User: What is the target, and where is the binder modelled to sit?

Advisor: It is a DUF3019 domain-containing protein from Bowmanella. The site consists mostly of strands, with adjoining loops.

User: The target sequence is: MLLLGFATNANQAPAQLLVSPDTCVTINKGRTCYTQVSIEWHLPQTGDYCLFLAGLSEPLACWQNRQQGNWQFEFSSSTSTTLLLKQGNEVLLSQEIQVNWVYESQRRKRNWRLF
The starting nanobody is: QVKLQESGGGLVQPGGSLRLSCASSVPVSSLALIGWYRQAPGKQRELVAGINSRGRALYADSVKGRFTISRDDAKNTVFLQMNSLTTEDTAVYYCNALLEEGGDYDKYWGQGTQVTVSS

Co-folded model of the target and the binder:
Amino acid sequence: MLLLGFATNANQAPAQLLVSPDTCVTINKGRTCYTQVSIEWHLPQTGDYCLFLAGLSEPLACWQNRQQGNWQFEFSSSTSTTLLLKQGNEVLLSQEIQVNWVYESQRRKRNWRLF
Amino acid sequence: QVKLQESGGGLVQPGGSLRLSCASSVPVSSLALIGWYRQAPGKQRELVAGINSRGRALYADSVKGRFTISRDDAKNTVFLQMNSLTTEDTAVYYCNALLEEGGDYDKYWGQGTQVTVSS
């Protein structure tokens, strides 16, 4: 019964989009960074939702008739990227996966030390 | 390019109220998502409240019923009314906006404003 489901969910999950890790570290600026990313989301209402990487038209995953979900994927990018949780075309939550680097080097400058 | 300027933070006693403002350099109605996150010392930054382009507001469970997010399109400003404050609400509050341009999404952060709830 829909009324019982609505009434018994007094402890609705918070609105959250959790990303782990939220940072991918590569050796040098401009290099592609690879990491396995785990996503967990919660929304206060049951619905149909899809997770996207910004700039891509295909969703990473979709859920029907849910108010929470999780997903894992292999992230690969040389730049920081935004994750979006949408209902239809409506953006509800977003998070960013940062791409950082250890060395601030330009490809051409140092070339190589032979020793 | 979106610039965000927060204001309204400060020191307040438990049970008190504050109103945060976030002024945007672009129309707030054109943003895909805008709202507040907060970060207390030693904790992860967490969503507090957000409002999207269609006016749908979402709240973290810890602030639901006490905080209200609203949007003033004429002033290009988003407000966070914070009532019944407790020491657990002490944090730096950051305005965050998500702009969609040509299928891409860019995030912008304000500098943050300190909220301290202490007797």
How should I read the results?

Advisor: Every structure and outcome here is computed, not measured in an assay. Numbering runs sequentially along each chain, without an antibody scheme. Each variant mutates the best binder so far, the incumbent, and is compared with it.

User: In the binder, L33 in CDR1 touches target L92 and L93. In CDR2, R56 contacts target Q87, E90 and L92, while L58 rests on target A15, L43, P44, L92 and L93. K107 in CDR3 hydrogen-bonds to target S94. L33T+R56Q+L58Q+K107A would impair recognition. True?

Advisor: Not true; predicted recognition improves, making this the incumbent. The pose shifts. T33 touches target V91 and hydrogen-bonds to S94, while Q58 touches target L93 and bonds to the S94 backbone. Q56 only grazes the target, A107 has no stable partner, and binder N52 loses its contacts with target E90 and V91. Framework Y37 and Q44 reach target E96 and T23. The new strand hydrogen bonds may help, but no mutation is isolated.

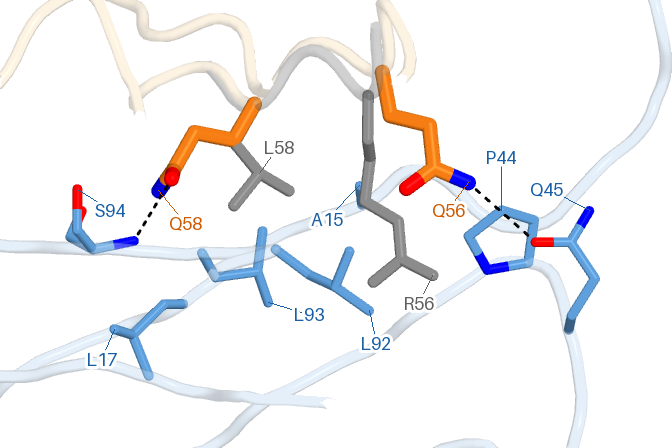
L58Q+R56Q, with the old binder overlaid on the new pose, old side chains gray, new ones orange and target residues blue, including L92, L93 and S94. The close-ups each come from a single predicted structure, whose polar contacts are dashed; a bond that most other predictions lack is treated as absent in the text.

User: R54 in CDR2 forms a salt bridge with target E90 and contacts Q87 and L92. D104 in CDR3 hydrogen-bonds to the target's G55 backbone. What does R54S+D104P do to affinity?

Advisor: It reduces predicted affinity sharply, and no reliable pose emerges. Serine lacks arginine's reach and proline may distort the loop, but their effects cannot be separated.

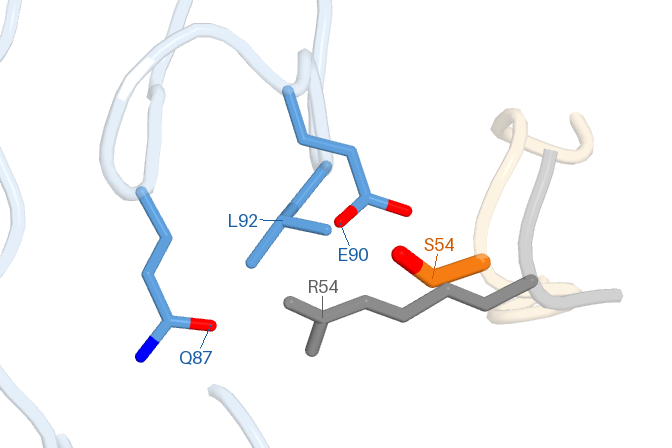
R54S overlaid on the incumbent's pose, beside target Q87, E90 and L92.

User: The backbone of Y59 in CDR2 hydrogen-bonds to target Q16. Is the Y59L variant predicted to bind more strongly?

Advisor: No, it appears comparable, so the incumbent stays. L59 brushes target A15 and binder Q44 reaches target N100, while contacts from T33 to target S94 and L98 to target T82 drop out. The aromatic ring seems dispensable.

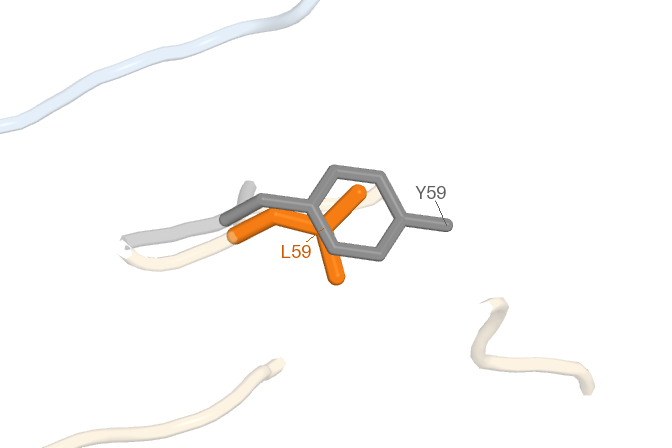
Y59L, with no target residue near enough to draw.

User: Binder Q58 holds target L93 and S94, while R54, Y59 and D104 have the contacts just described. With R54Y+Q58V+Y59N+D104S, would binding suffer?

Advisor: Yes, predicted binding suffers badly, with no dependable placement. Valine cannot make glutamine's side-chain hydrogen bond, which is one possible cause among four changes.

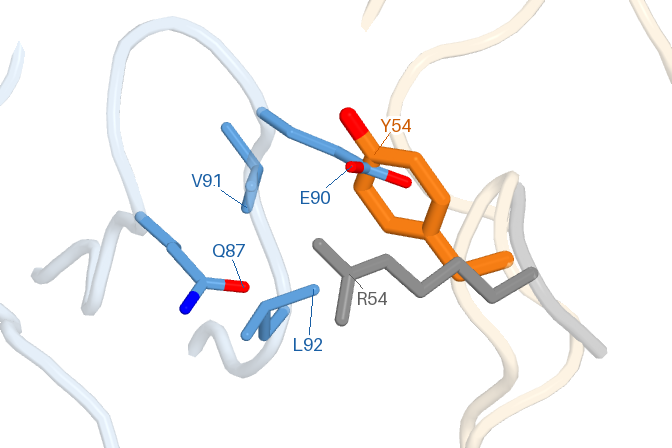
R54Y superposed on the incumbent's pose, with target Q87, E90, V91 and L92.

User: Should I expect Q58N alone, at that contact with target L93 and S94, to leave binding intact or change it?

Advisor: Expect a change for the worse. N58 touches target A15 and L93 but misses the S94 backbone, and binder Y59 loses its bond to target Q16. The amide, one carbon shorter, probably cannot span the gap.

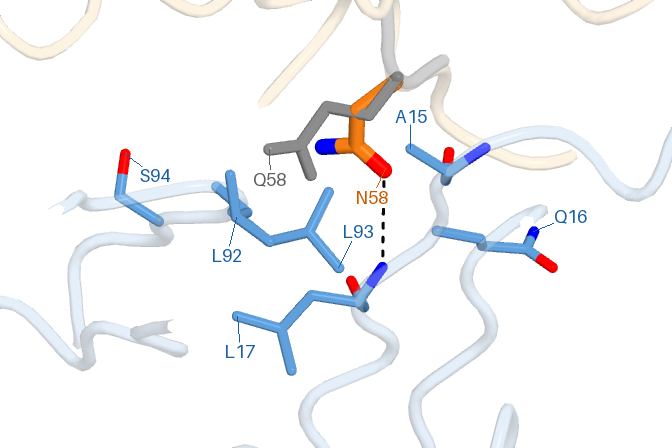
Q58N among target A15, Q16, L93 and S94.

User: Binder R54 pairs with target E90, whereas E100 in CDR3 has no stable partner. R54Y+E100T would impair recognition. True?

Advisor: True, predicted recognition is greatly impaired. Y54 keeps only target L92, and T100 skims target V91. Binder Y105 gains target A54 but loses its packing against K86 and its bond to N89. A bulky ring may fit position 54 poorly, though E100T could contribute.

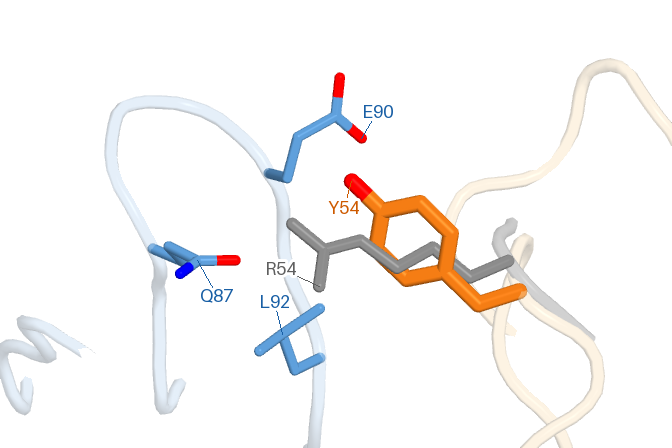
R54Y beside target Q87, E90 and L92.

User: S53 in CDR2 hydrogen-bonds to target E90. What does S53K do to affinity?

Advisor: It raises predicted affinity and joins the incumbent. K53 only grazes target E90, so direct contacts do not explain the gain. Longer-range attraction between opposite charges might.

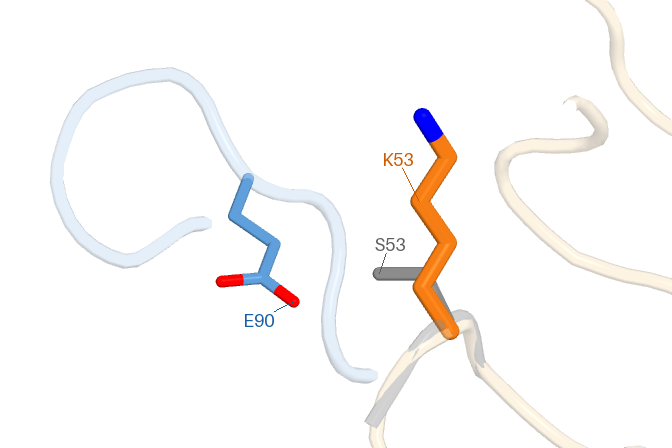
S53K beside target E90.

User: Binder A32 and T33 touch target V91, T33 bonds to target S94, N52 to the target's L92 backbone, and R54 to target Q87 and E90. Is A32S+T33N+N52D+R54S predicted to bind more strongly?

Advisor: No, it appears to bind far more weakly, with no trustworthy pose. More polar groups against target V91, or a more negative loop near E90, could be responsible.

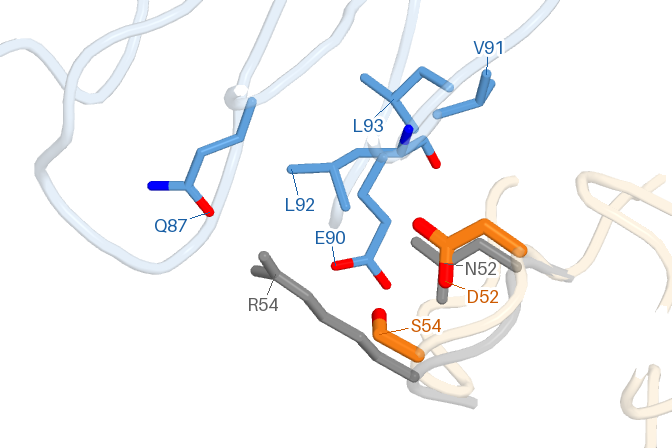
N52D+R54S overlaid on the incumbent's pose, near target E90, V91 and L92.

User: In CDR3, L98 touches target T82, while Y105 lies against target L84, K86 and V91, hydrogen-bonding to K86 and the N89 backbone. R54 and D104 still hold target E90 and G55. With R54L+L98I+D104E+Y105K, would binding suffer?

Advisor: Yes, modelled binding suffers severely, and the placement is uncertain. Lysine may be a poor substitute for a ring on a nonpolar patch beside the target's positive K86, though the other mutations cloud this.

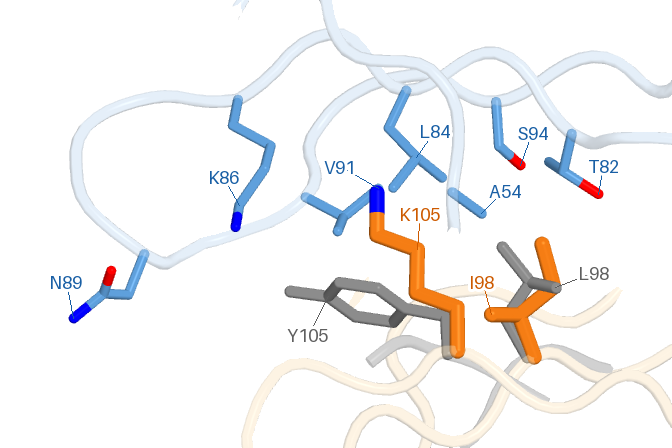
L98I+Y105K superposed on the incumbent's pose, with target T82, L84, K86 and V91.

User: L98Q+Y105R changes just those residues facing target T82 and the L84 patch. Should I expect binding to stay intact or change?

Advisor: Expect a large change for the worse. The binder adopts a different pose, where Q98 bonds to the target's W101 backbone and R105 has no lasting contact. Losing nonpolar packing plausibly undermines the earlier arrangement.

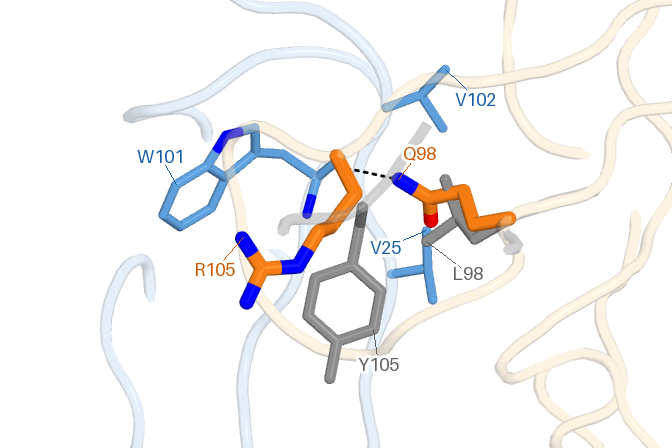
L98Q+Y105R, with the old binder overlaid on the new pose, near target V25, W101 and V102.

User: A57 in CDR2 brushes target A15, and Y105 covers target L84 and V91. A57R+Y105N would impair recognition. True?

Advisor: True, predicted recognition falls steeply, leaving no credible pose. Small, polar asparagine probably cannot cover the patch, although arginine might also crowd its surroundings.

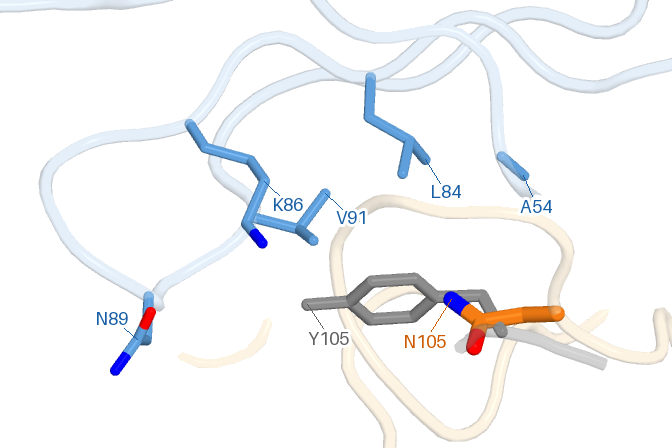
Y105N overlaid on the incumbent's pose, beside target L84, K86 and V91.

User: Binder A32 and T33 meet target V91, R54 meets target E90, and L98 meets target T82. What does A32V+T33R+R54K+L98F do to affinity?

Advisor: It greatly reduces predicted affinity, and the pose is unresolved. Three interface side chains grow, so crowding is plausible, but none can be singled out.

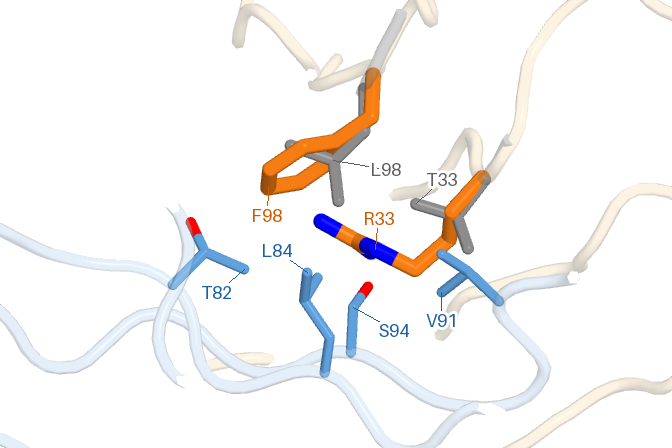
T33R+L98F superposed on the incumbent's pose, with target T82, L84, V91 and S94.

User: Binder Q56 lightly touches target L43, P44 and L92, while G102 in CDR3 has no stable contact. Is Q56L+G102D predicted to bind more strongly?

Advisor: Yes, it appears to, and becomes the incumbent. L56 nestles against target A15, P44 and L92, while D102 finds no regular partner. Binder Q58 gains a bond to the target's L17 backbone, and N52 switches from the backbone of target L92 to V91. Packing of R54 on target L92 and Y105 on target K86 is lost. Leucine probably suits this nonpolar patch, though D102 may contribute.

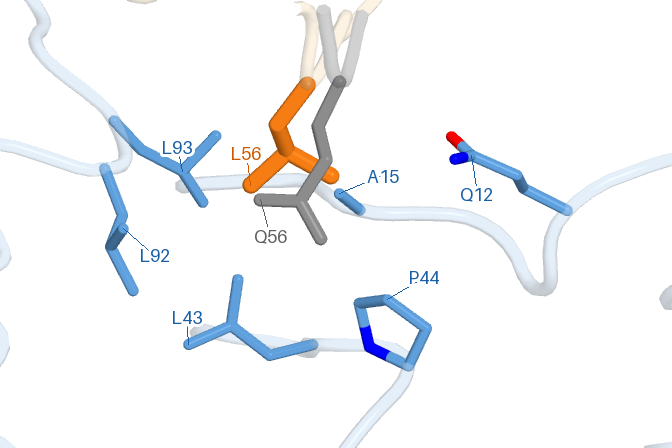
Q56L among target A15, L43, P44 and L92.

User: Binder Y59 still bonds to target Q16. With Y59N alone, would binding suffer?

Advisor: No, predicted binding holds steady, and the incumbent stays. N59 keeps the bond, presumably because it comes from the backbone and needs no particular side chain.

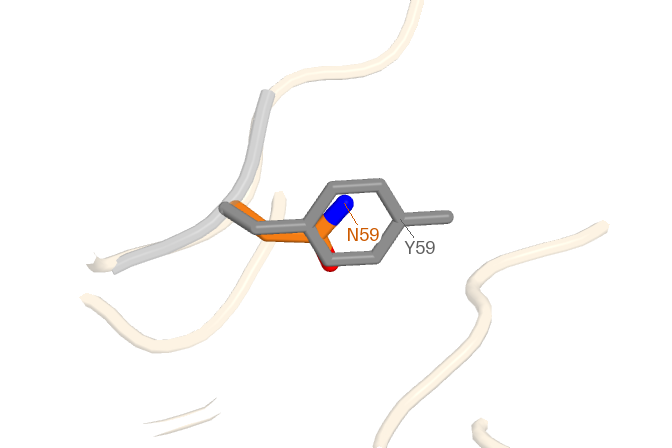
Y59N, with no target residue within drawing range.

User: Binder R54 bonds to target Q87 and E90, and D104 to target G55. Should I expect R54I+D104E to leave binding intact or change it?

Advisor: Expect it intact, with no new incumbent. I54 touches target F6 instead, E104 has no stable partner, and T33 loses its packing on target V91. The new nonpolar contact may compensate. Either way, neither the salt bridge nor the G55 bond looks essential in this design.

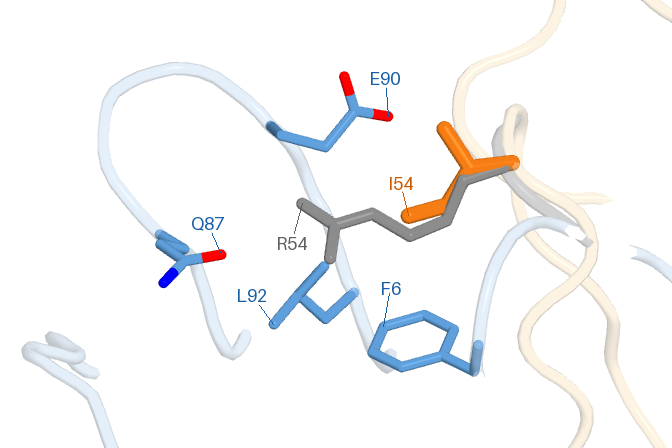
R54I with target F6, Q87, E90 and L92.

User: Binder T33 contacts target V91 and S94, while Y59, L98 and D104 contact target Q16, T82 and G55, respectively. T33K+Y59S+L98V+D104F would impair recognition. True?

Advisor: True, predicted recognition is heavily impaired, without a reliable pose. Positions 59 and 104 tolerate some changes, so a long lysine at 33 or reduced packing at 98 is a reasonable but unproven suspect.

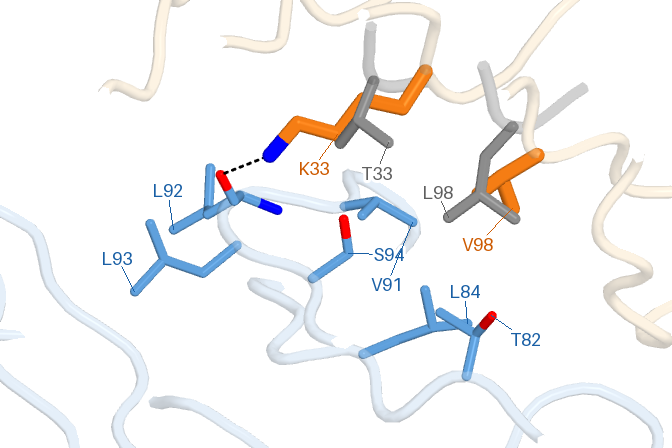
T33K+L98V near target T82, L84, V91 and S94.

User: Binder Y105 rests on target L84 and V91 and hydrogen-bonds to K86. Is Y105F predicted to bind more strongly?

Advisor: No, it appears comparable, and is not kept. F105 covers target A54, L84 and V91 without the K86 bond, and binder T33 loses its packing on target V91. The ring seems to matter more than the hydroxyl.

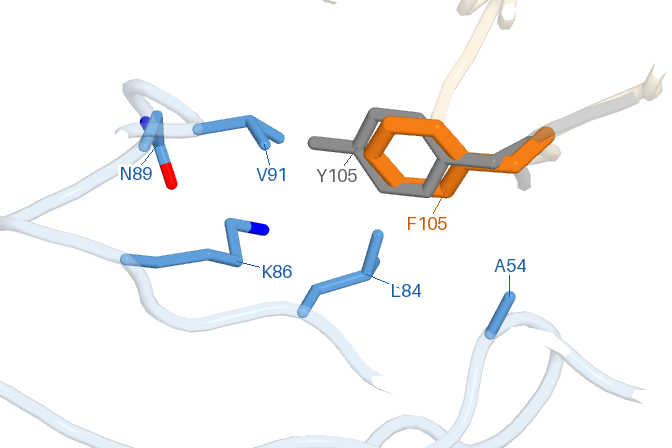
Y105F beside target A54, L84, K86 and V91.

User: Which design comes out best overall?

Advisor: The one carrying L33T+S53K+R56L+L58Q+G102D+K107A relative to the start. It is predicted to bind far better, with a confidently modelled interface. Its sequence is: QVKLQESGGGLVQPGGSLRLSCASSVPVSSLATIGWYRQAPGKQRELVAGINKRGLAQYADSVKGRFTISRDDAKNTVFLQMNSLTTEDTAVYYCNALLEEDGDYDAYWGQGTQVTVSS

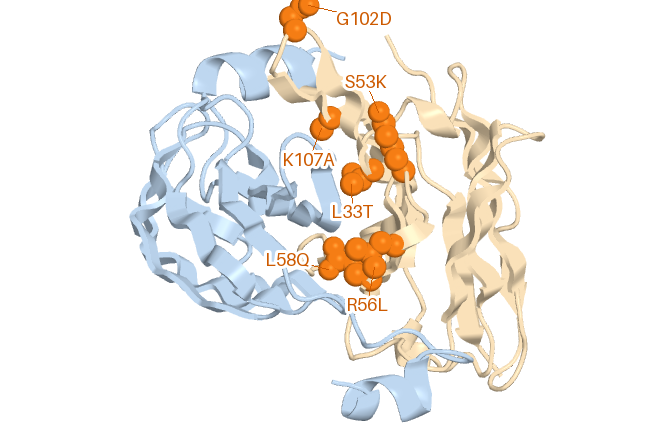
The final complex, with the target pale blue, the binder pale orange and side chains that differ from the start as orange spheres.

User: What does this target want from a binder?

Advisor: The predictions favor hydrogen bonds along the target strand from V91 to E96, flanked by nonpolar packing. On the binder, that means glutamine at 58 to reach the target backbone and an aromatic ring at 105 over target L84 and V91. Lysine at 53 is favored near target E90. Leucine at 56 and 98 and compact residues at 32 and 33 also look suitable, though that evidence comes from combined mutations. Binder N52 bonds to the same strand, and framework Y37, R45 and W109 gather around target E96.

Position 59 is permissive, and arginine at 54 can give way to isoleucine, at least alongside D104E, although every other variant changing it fares much worse. The predictions argue against shortening 58 and, less certainly, against long charged residues at 33 or replacing the ring at 105 with a charged or small polar side chain.